The target is TRAF3-interacting protein 1 from Neoptera, possibly a single domain of it: MTDEVRPEVIKKTQDLLGKYFKKPPLTEKLLRKPPFRFLHDIITAIIKETGFLKGLFTDEELNSDNIKDKEGKLAFLTKLIDVVKLISGANLTVRASKIVSGQEPTKTNELLQAIGKALDKK

The starting binder is a nanobody, numbered sequentially along its chain: QVQLQESGGGLVQAGGSLRLSCAASGSISSLNWLGWYRQAPGKQRELVAVIANGIPYYADSVKGRFTISRDNAKNTVYLQMDSLRPEDTAVYYCNAYRYSDPSRQYWGQGTQVTVSS

Here is the predicted structure of the unmutated complex.
């Protein structure tokens, strides 16, 4: 068993999402262990560039300076995961607590891929 | 502490309509997740509609047929279900929480919806 993200998973995430925004760059390093700020930057970029998920978060939640503690990160991610499950139909097993602790990065990549697939259907 | 009570379920023929209500014992104005789940026999509970921060979202299987809404003055969440199909047969549960405290979620007891062909 390994907690490492295989290169084909990283490539798939890049292919599904990379066409929708220029920043943040979807580097292999960041996708192997995505920090909260990286994920937050992705979501704000998607909302700005595509309108997808517009209105899901308040202006305060879209400012990463307002989300510094664990509780705020969990709240943001729980809402994101639940809505992405709903609109994508994906059977995601990712948990917000694992994302915040940097664990199970393959499952975090699966969340990002589900967002990309939902964007493709839009 | 908020308690949720669903009502409005019943038996209806395919193509018919039902309106589910979820009455809360306290104010729902501070709750940012107000959702309806359903569970058919032998299946996992699935989210069908939610109001998240005032924005409604729907599962593909119900989009265009179901409408979620809320009335803060009555502390009530609604699910209008139109063009019902036999596959919509399930127990429907109301769920709510404040996203700043996602570990404290409120659930109703469920209301049965049965759609006959």
């Amino acid at each position: 068993m390994t907690d490492e993200v295989r290169p084909e998973v990283i490539k798939k995430t890049q292919d599904l999402l990379g066409k929708y925004f220029k920043k943040p760059p979807l580097t292999e390093k960041l996708l192997r262990k995505p920090p909260f700020r990286f994920l937050h930057d992705i979501i704000t970029a998607i909302i700005k560039e595509t309108g997808f998920l517009k209105g899901l978060f308040t202006d305060e939640e879209l400012n990463s300076d307002n989300i510094k503690d664990k509780e705020g990160k969990l709240a943001f991610l729980t809402k994101l995961i639940d809505v992405v499950k709903l609109i994508s139909g994906a059977n995601l097993t990712v948990r917000a607590s694992k994302i915040v602790s940097g664990q199970e990065p393959t499952k975090t990549n699966e969340l990002l891929q589900a967002i990309g697939k939902a964007l493709d259907k839009k | 502490q908020v308690q949720l009570q669903e009502s409005g379920g019943g038996l209806v023929q395919a193509g018919g309509s039902l309106r589910l209500s979820c009455a809360a014992s306290g104010s729902i104005s501070s709750l940012n997740w107000l959702g309806w789940y359903r569970q058919a026999p032998g299946k996992q509970r699935e989210l069908v509609a939610v109001i998240a921060n005032g924005i409604p979202y729907y599962a593909d299987s119900v989009k265009g047929r179901f409408t979620i809404s809320r009335d803060n003055a009555k502390n009530t969440v609604y699910l209008q279900m139109d063009s019902l199909r036999p596959e919509d047969t399930a127990v429907y549960y109301c769920n709510a929480y404040r996203y700043s405290d996602p570990s404290r979620q409120y659930w109703g007891q469920g209301t049965q919806v049965t759609v006959s062909s």

Every structure and every effect on binding described here comes from computation rather than experiment.

## Design 1: Y57D

Under Y57D, predicted affinity for the target goes down. The mutation replaces an aromatic ring in the binder's CDR2 with a short, negatively charged side chain. Lost nonpolar surface may be responsible, but neither this design nor the starting nanobody can be placed reliably on the target. The starting sequence remains the baseline.

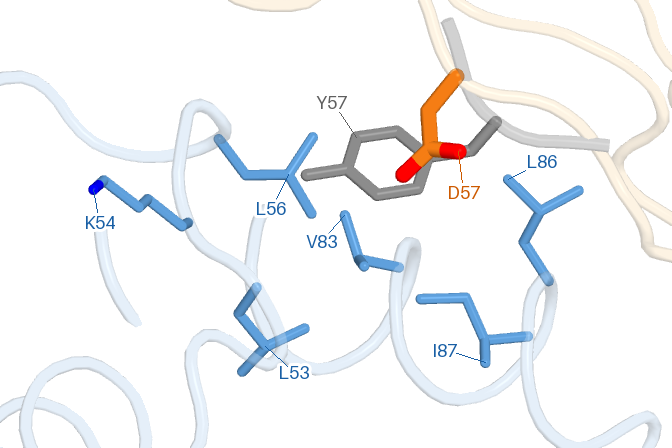
Y57D near target Leu56, Val83 and Ile87, with the old side chain in gray, the new one in orange and target residues in blue. Throughout, dashed lines are the polar contacts of just the one model drawn; the text follows the consensus of the predictions, so the two can differ.

## Design 2: W33V

The model suggests that W33V leaves affinity for the target lower than before. Valine keeps this CDR1 position hydrophobic but has far less reach than tryptophan and no side-chain hydrogen-bond donor. With the binding geometry unresolved, neither difference can be tied to a contact, and the mutation is discarded.

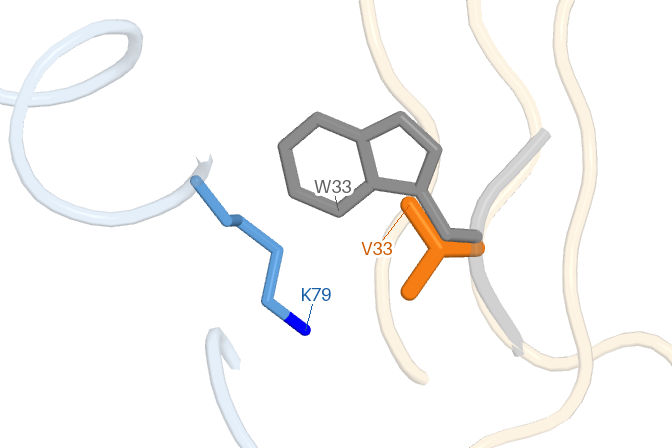
W33V beside target Lys79, with the old binder laid onto the new pose.

## Design 3: Y57R and Y58F

With Y57R and Y58F, the modelled complex seems more loosely bound. One CDR2 tyrosine becomes a flexible cation, while its neighbour loses only a hydroxyl. The first change is chemically the larger, but no dependable structure separates their effects. Both tyrosines stay in the baseline.

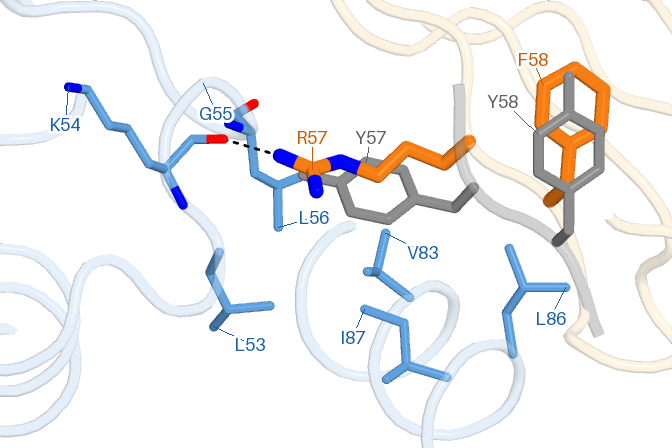
Y57R and Y58F with target Leu53 to Leu56, Val83, Leu86 and Ile87.

## Design 4: Q105E

Our model estimates that Q105E diminishes binding. Glutamate preserves the shape of this CDR3 glutamine while adding a negative charge. The nanobody's placement is still uncertain, so contacts offer no explanation, and the mutation is not kept.

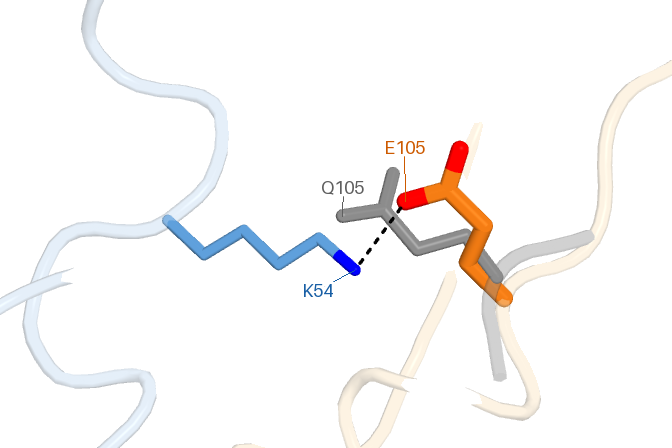
Q105E and target Lys54, with the old binder superimposed on the new pose.

## Design 5: Y99T

Under Y99T, computed affinity holds roughly steady. A large aromatic residue in CDR3 gives way to a small polar one at no evident cost, although a tie between two poorly defined complexes says little about what the position needs. The baseline is unchanged.

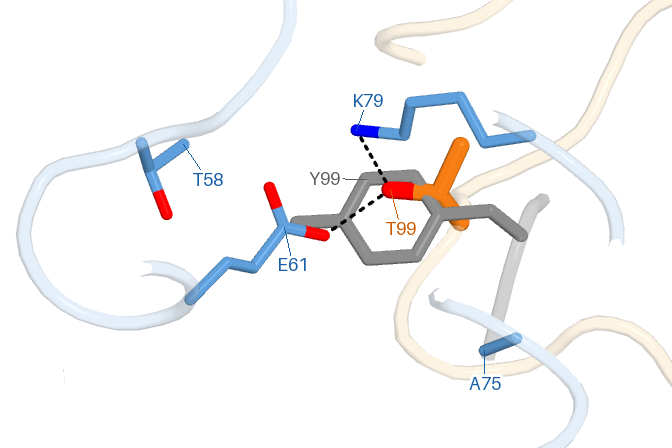
Y99T among target Thr58, Glu61, Ala75 and Lys79.

## Design 6: V50L and N53L

The model suggests that V50L and N53L together lower affinity. Both add hydrocarbon to CDR2, and the second removes an amide able to donate and accept hydrogen bonds. Crowding and lost polar bonding are both plausible, but there is no trustworthy geometry to distinguish them. Neither mutation is retained.

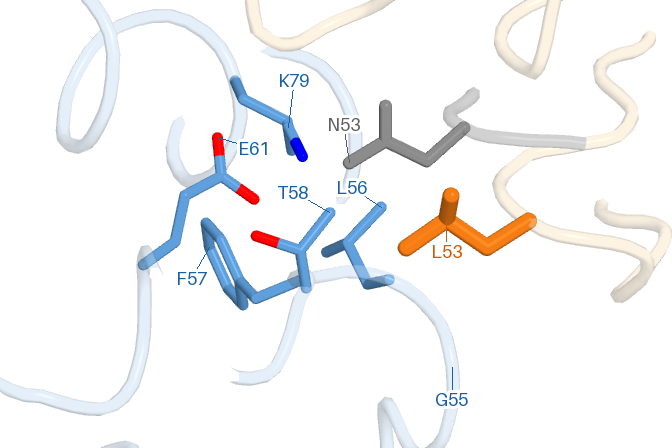
N53L with target Gly55 to Thr58, Glu61 and Lys79.

## Design 7: I55T

With I55T, the modelled complex seems more tightly bound. The nanobody now adopts a well-defined position, in which Thr55 of CDR2 rests against Gly55 in a target loop and hydrogen-bonds to its backbone. Glycine leaves its main chain accessible, which plausibly suits a small side chain carrying a hydroxyl. The isoleucine's contacts are unknown, however, so the gain cannot be assigned to that bond alone. This design becomes the baseline.

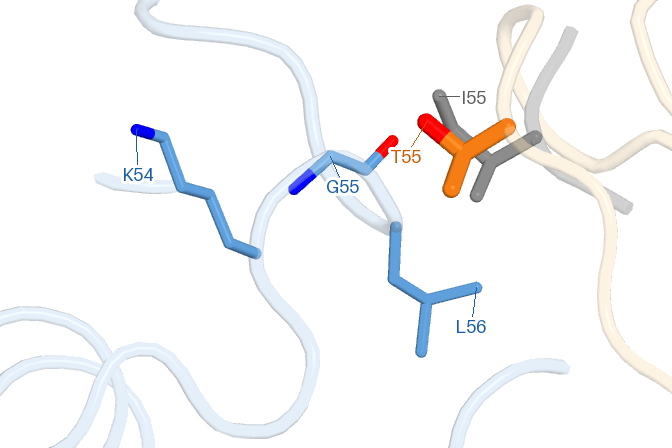
I55T beside target Lys54, Gly55 and Leu56.

## Design 8: A52Y and Y99H

Our model estimates that A52Y with Y99H weakens binding. In the baseline, Ala52 of CDR2 just grazes target Gly55 and Leu56, while Tyr99 of CDR3 lies against target Glu61, Ala75 and Lys79 and hydrogen-bonds to both charged residues. The mutant no longer has a reliable placement. A ring at position 52 may crowd the target loop, or histidine may substitute poorly at 99. Both mutations are dropped.

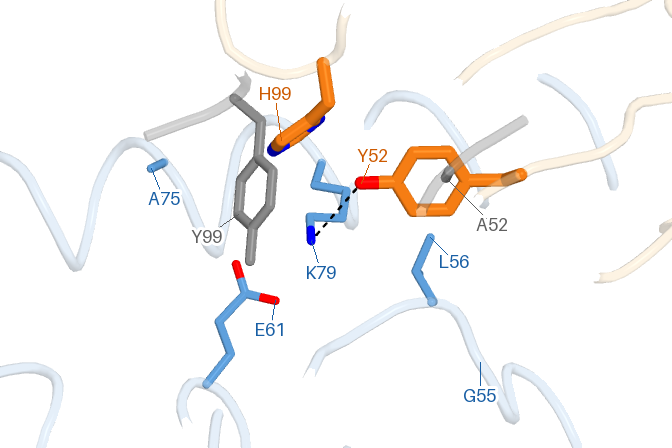
A52Y and Y99H with target Gly55, Leu56, Glu61, Ala75 and Lys79.

## Design 9: Y57F and Y99T

Under Y57F and Y99T, predicted affinity rises sharply. Binder Tyr57 contacts target Leu56, Val83 and Ile87 and hydrogen-bonds to the backbone of Lys54 and Leu56. The phenylalanine gives up those bonds and settles against target Leu53, Gly55, Leu56 and Val83, a largely hydrophobic patch that may prefer a ring without a hydroxyl.

In CDR3, Thr99 loses the tyrosine's hydrogen bonds and keeps only the packing against target Lys79. Y99T alone is neutral in design 5, but on a different baseline, so the credit stays with the pair. Both are carried forward.

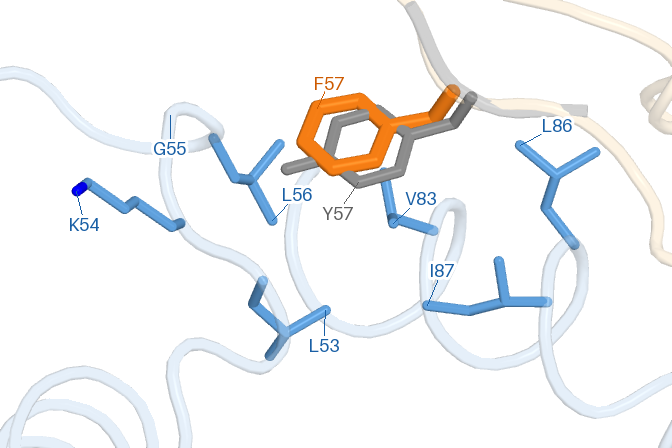
Y57F with target Leu53 to Leu56, Val83, Leu86 and Ile87.

## Design 10: V50E

The model suggests that V50E leaves affinity far lower than before. Val50 of CDR2 makes only glancing contact with target Leu86, yet with glutamate there the complex loses its defined arrangement. A likely reason is the cost of stripping water from a carboxylate beside a nonpolar surface. The baseline keeps its valine.

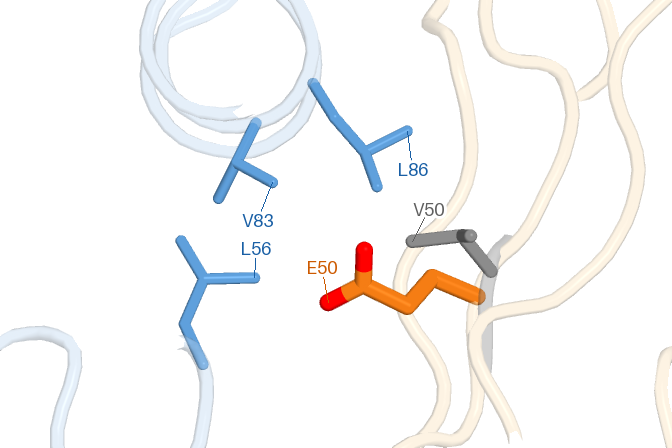
V50E near target Leu56, Val83 and Leu86.

## Design 11: Y97R and T99S

With Y97R and T99S, the computed complex seems more tightly bound. Tyr97 of CDR3 only brushes Thr78 and Asp82 on a target helix, whereas Arg97 forms a salt bridge with Asp82. Binder Ser99 lies against target Lys79 much as the threonine does. The new charge pair is the most apparent explanation, though it is not tested separately, and both mutations enter the baseline.

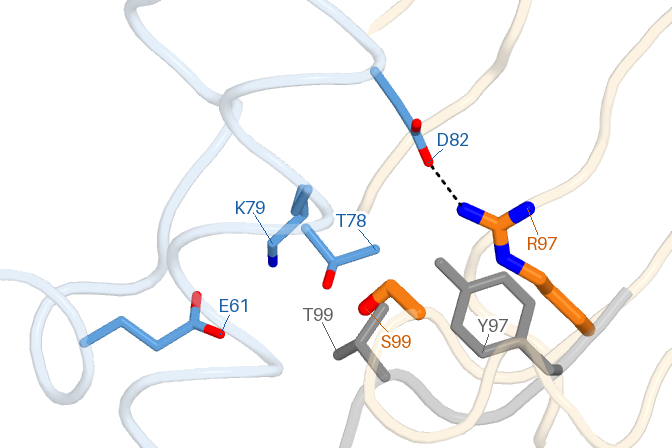
Y97R and T99S with target Glu61, Thr78, Lys79 and Asp82.

## Design 12: N32D and W33Y

Our model estimates that N32D with W33Y boosts binding greatly. Both lie in CDR1, where residue 32 has no persistent target contact before or after. Binder Trp33 rests on target Asp82 and Val83, while Tyr33 lies against Lys79 and hydrogen-bonds to Asp82. Tyrosine appears to suit this charged stretch of helix, offering a ring to the lysine's aliphatic stem and a hydroxyl to the aspartate. An indirect contribution from binder Asp32 cannot be excluded, and both mutations are kept.

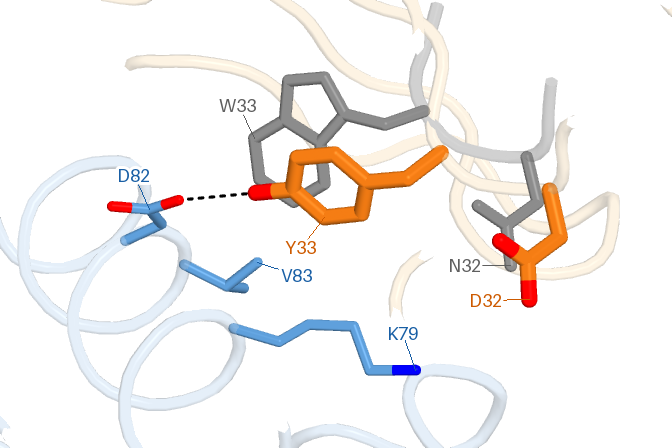
N32D and W33Y with target Lys79, Asp82 and Val83.

## Design 13: Y33L

Under Y33L, predicted affinity goes down. Leucine preserves the CDR1 contact with target Lys79 but cannot hydrogen-bond to Asp82, which suggests that the tyrosine hydroxyl matters.

The effects also spread. Binder Phe57 loses target Ile87, Pro102 loses target Ala75, and Ser99 loses a hydrogen bond to target Lys79. New packing of binder Val50 on Leu86 and Ser99 on Ala75, with a restored bond from Thr55 to the target Gly55 backbone, apparently does not compensate. Tyr33 stays.

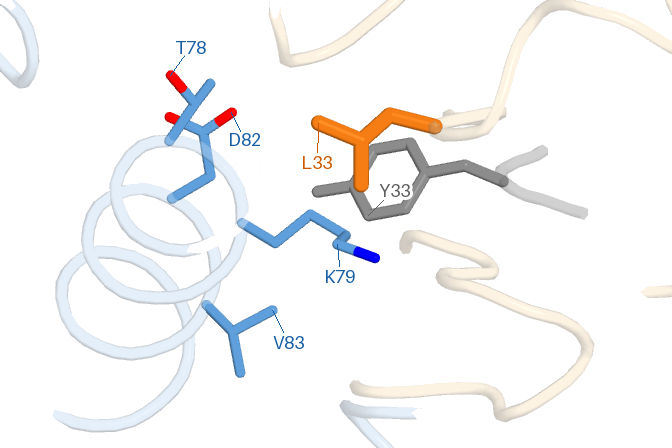
Y33L with target Thr78, Lys79, Asp82 and Val83.

## Design 14: V50I and F57D

The model suggests that V50I and F57D leave affinity much reduced. In the baseline CDR2, Phe57 nestles among target Leu53, Leu56, Val83 and Ile87, and Val50 skims Val83 and Leu86. The mutant cannot be positioned with confidence. Placing a charge against that hydrophobic patch is the likelier cause, in keeping with design 1, although the larger isoleucine may contribute. The baseline stands.

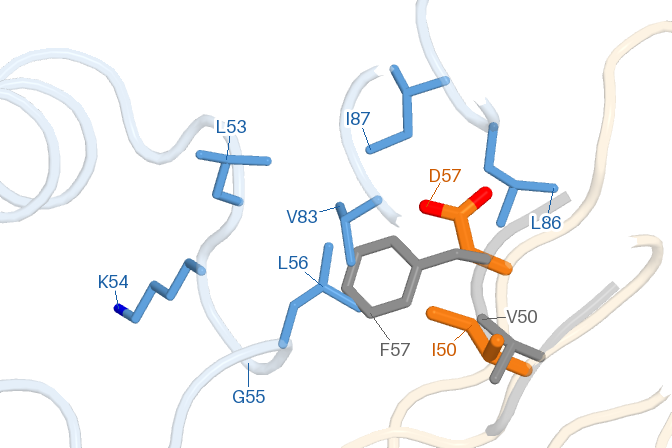
V50I and F57D with target Leu53 to Leu56, Val83, Leu86 and Ile87.

## Design 15: T55F and S100R

With T55F and S100R, the modelled complex seems about as tightly bound as before. In this baseline, binder Thr55 touches target Gly55 without its earlier hydrogen bond, and Phe55 extends the contact to Lys54. Residue 100 of CDR3 scarcely reaches target Ala75 as either serine or arginine. Binder Tyr33 also gains contact with target Val83, and Asn53 a bond to the target Gly55 backbone. These additions bring no net predicted benefit, and the baseline is retained.

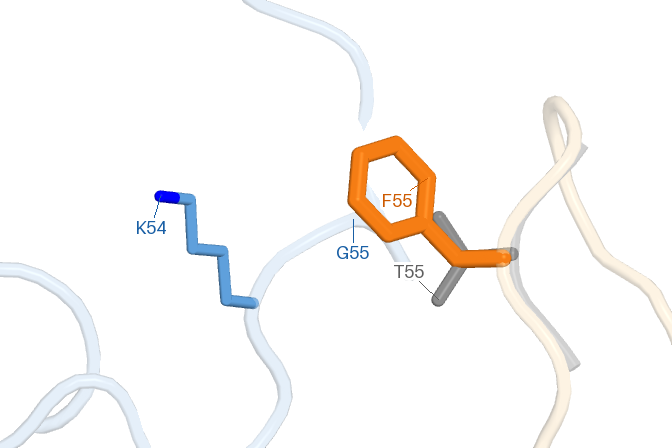
T55F beside target Lys54 and Gly55.

## Design 16: Y33S and P102S

Our model estimates that Y33S with P102S diminishes binding severely. Binder Tyr33 engages target Lys79 and Asp82, and Pro102 of CDR3 sits against target Ala75 and Thr78. Neither serine maintains a contact. Serine is probably too short to deliver its hydroxyl where tyrosine does, and replacing proline may also loosen CDR3. The two losses cannot be weighed separately, and both mutations are rejected.

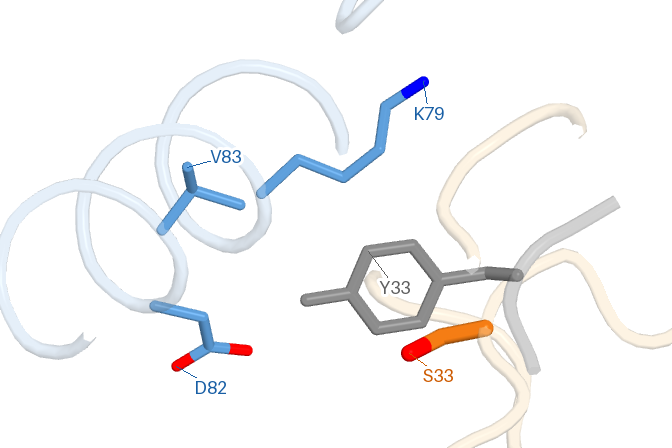
Y33S with target Lys79, Asp82 and Val83.

## Design 17: Y58L and A59Y

Under Y58L and A59Y, computed affinity falls steeply. Residue 58 of CDR2 remains at the margin of target Leu86 and Ile87. Binder Tyr59 packs against Leu86, which the alanine hardly reaches, and binder Asp60 gains a main-chain hydrogen bond with that leucine's backbone. These apparently favourable contacts do not explain the decline, and the pair is set aside.

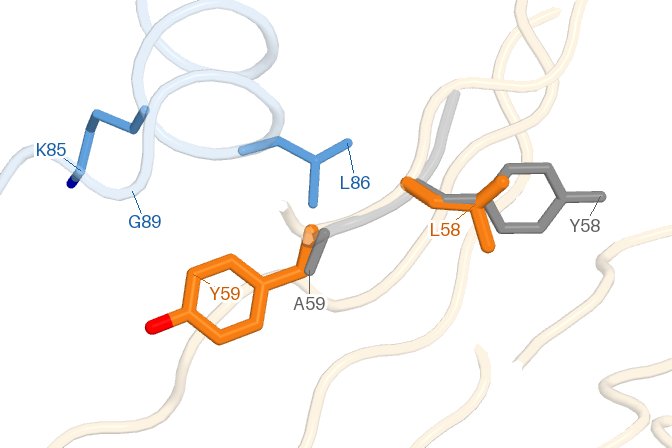
Y58L and A59Y with target Lys85, Leu86 and Gly89.

## Design 18: A52Q and F57L

The model suggests that A52Q and F57L leave affinity far below the baseline. In CDR2, Gln52 reaches further than alanine, contacting target Leu56 and hydrogen-bonding to Lys79, but Leu57 retains only Leu56 of the target patch covered by phenylalanine.

The nanobody also shifts. Its framework residues Tyr37 and Leu47 meet target Asp82, the tyrosine with a hydrogen bond. Meanwhile, binder Tyr33 loses its bond to Asp82, Asn53 its bond to the target Leu56 backbone, and Thr55 its contact with target Gly55. The new interactions seem a poor exchange for the old, and neither mutation is kept.

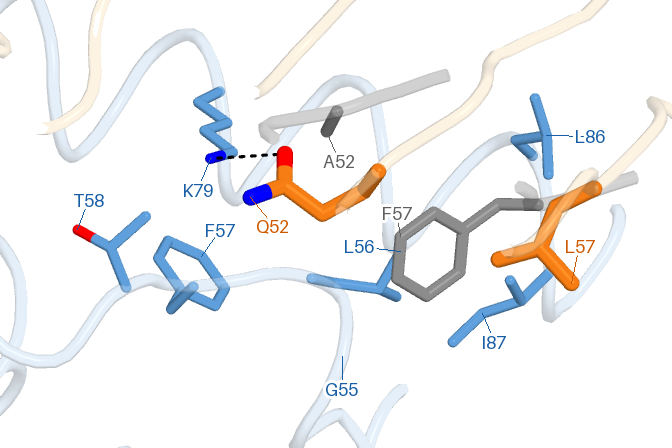
A52Q and F57L with target Gly55 to Thr58, Lys79, Leu86 and Ile87.

## Design 19: A52L and F57M

With A52L and F57M, the predicted complex seems much more loosely bound. Both CDR2 positions remain hydrophobic, yet no dependable binding geometry emerges. Flexible methionine may fail to reproduce the ring's fit against target Leu53, Leu56, Val83 and Ile87, or leucine may be too bulky beside target Gly55 and Leu56. The baseline is unchanged.

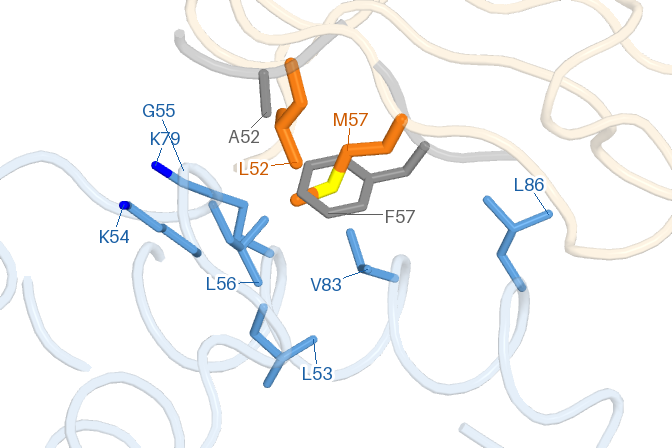
A52L and F57M with target Leu53 to Leu56, Lys79, Val83 and Leu86.

## What the predictions favour

The best design is design 12, which has a confidently modelled interface and is predicted to bind far better than the starting nanobody. It carries N32D, W33Y, I55T, Y57F, Y97R and Y99S: QVQLQESGGGLVQAGGSLRLSCAASGSISSLDYLGWYRQAPGKQRELVAVIANGTPFYADSVKGRFTISRDNAKNTVYLQMDSLRPEDTAVYYCNARRSSDPSRQYWGQGTQVTVSS

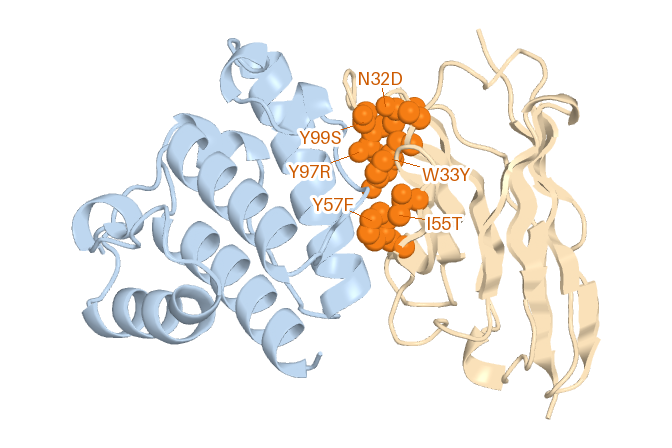
The final complex, with the target in pale blue, the binder in pale orange and side chains that differ from the start as orange spheres.

The predictions favour a binder that serves two neighbouring surfaces. The hydrophobic patch of target Leu53, Leu56, Val83 and Ile87 is best matched, among the residues tried, by phenylalanine at binder position 57, with framework Leu47 covering target Leu86 nearby. Along the target loop, binder Asn53 bonds to the Leu56 backbone and residue 55 rests on Gly55. Threonine is preferred to isoleucine there, although phenylalanine appears tolerated.

The charged part of the target helix calls for polar partners. Arginine at binder position 97 and tyrosine at 33 both engage target Asp82, while that tyrosine and a small hydroxyl-bearing residue at 99 meet target Lys79. Binder Pro102 adds packing against target Ala75 and Thr78.

The predictions disfavour a negative charge at binder position 50 or 57 and the loss of the aromatic ring at 33. Designs that enlarge Ala52 also fare worse, though always alongside another mutation, as does the combination of Y58L and A59Y. Extra contacts alone do not ensure a predicted gain, and this target appears to reward side chains that match its local chemistry while preserving the interactions already in place.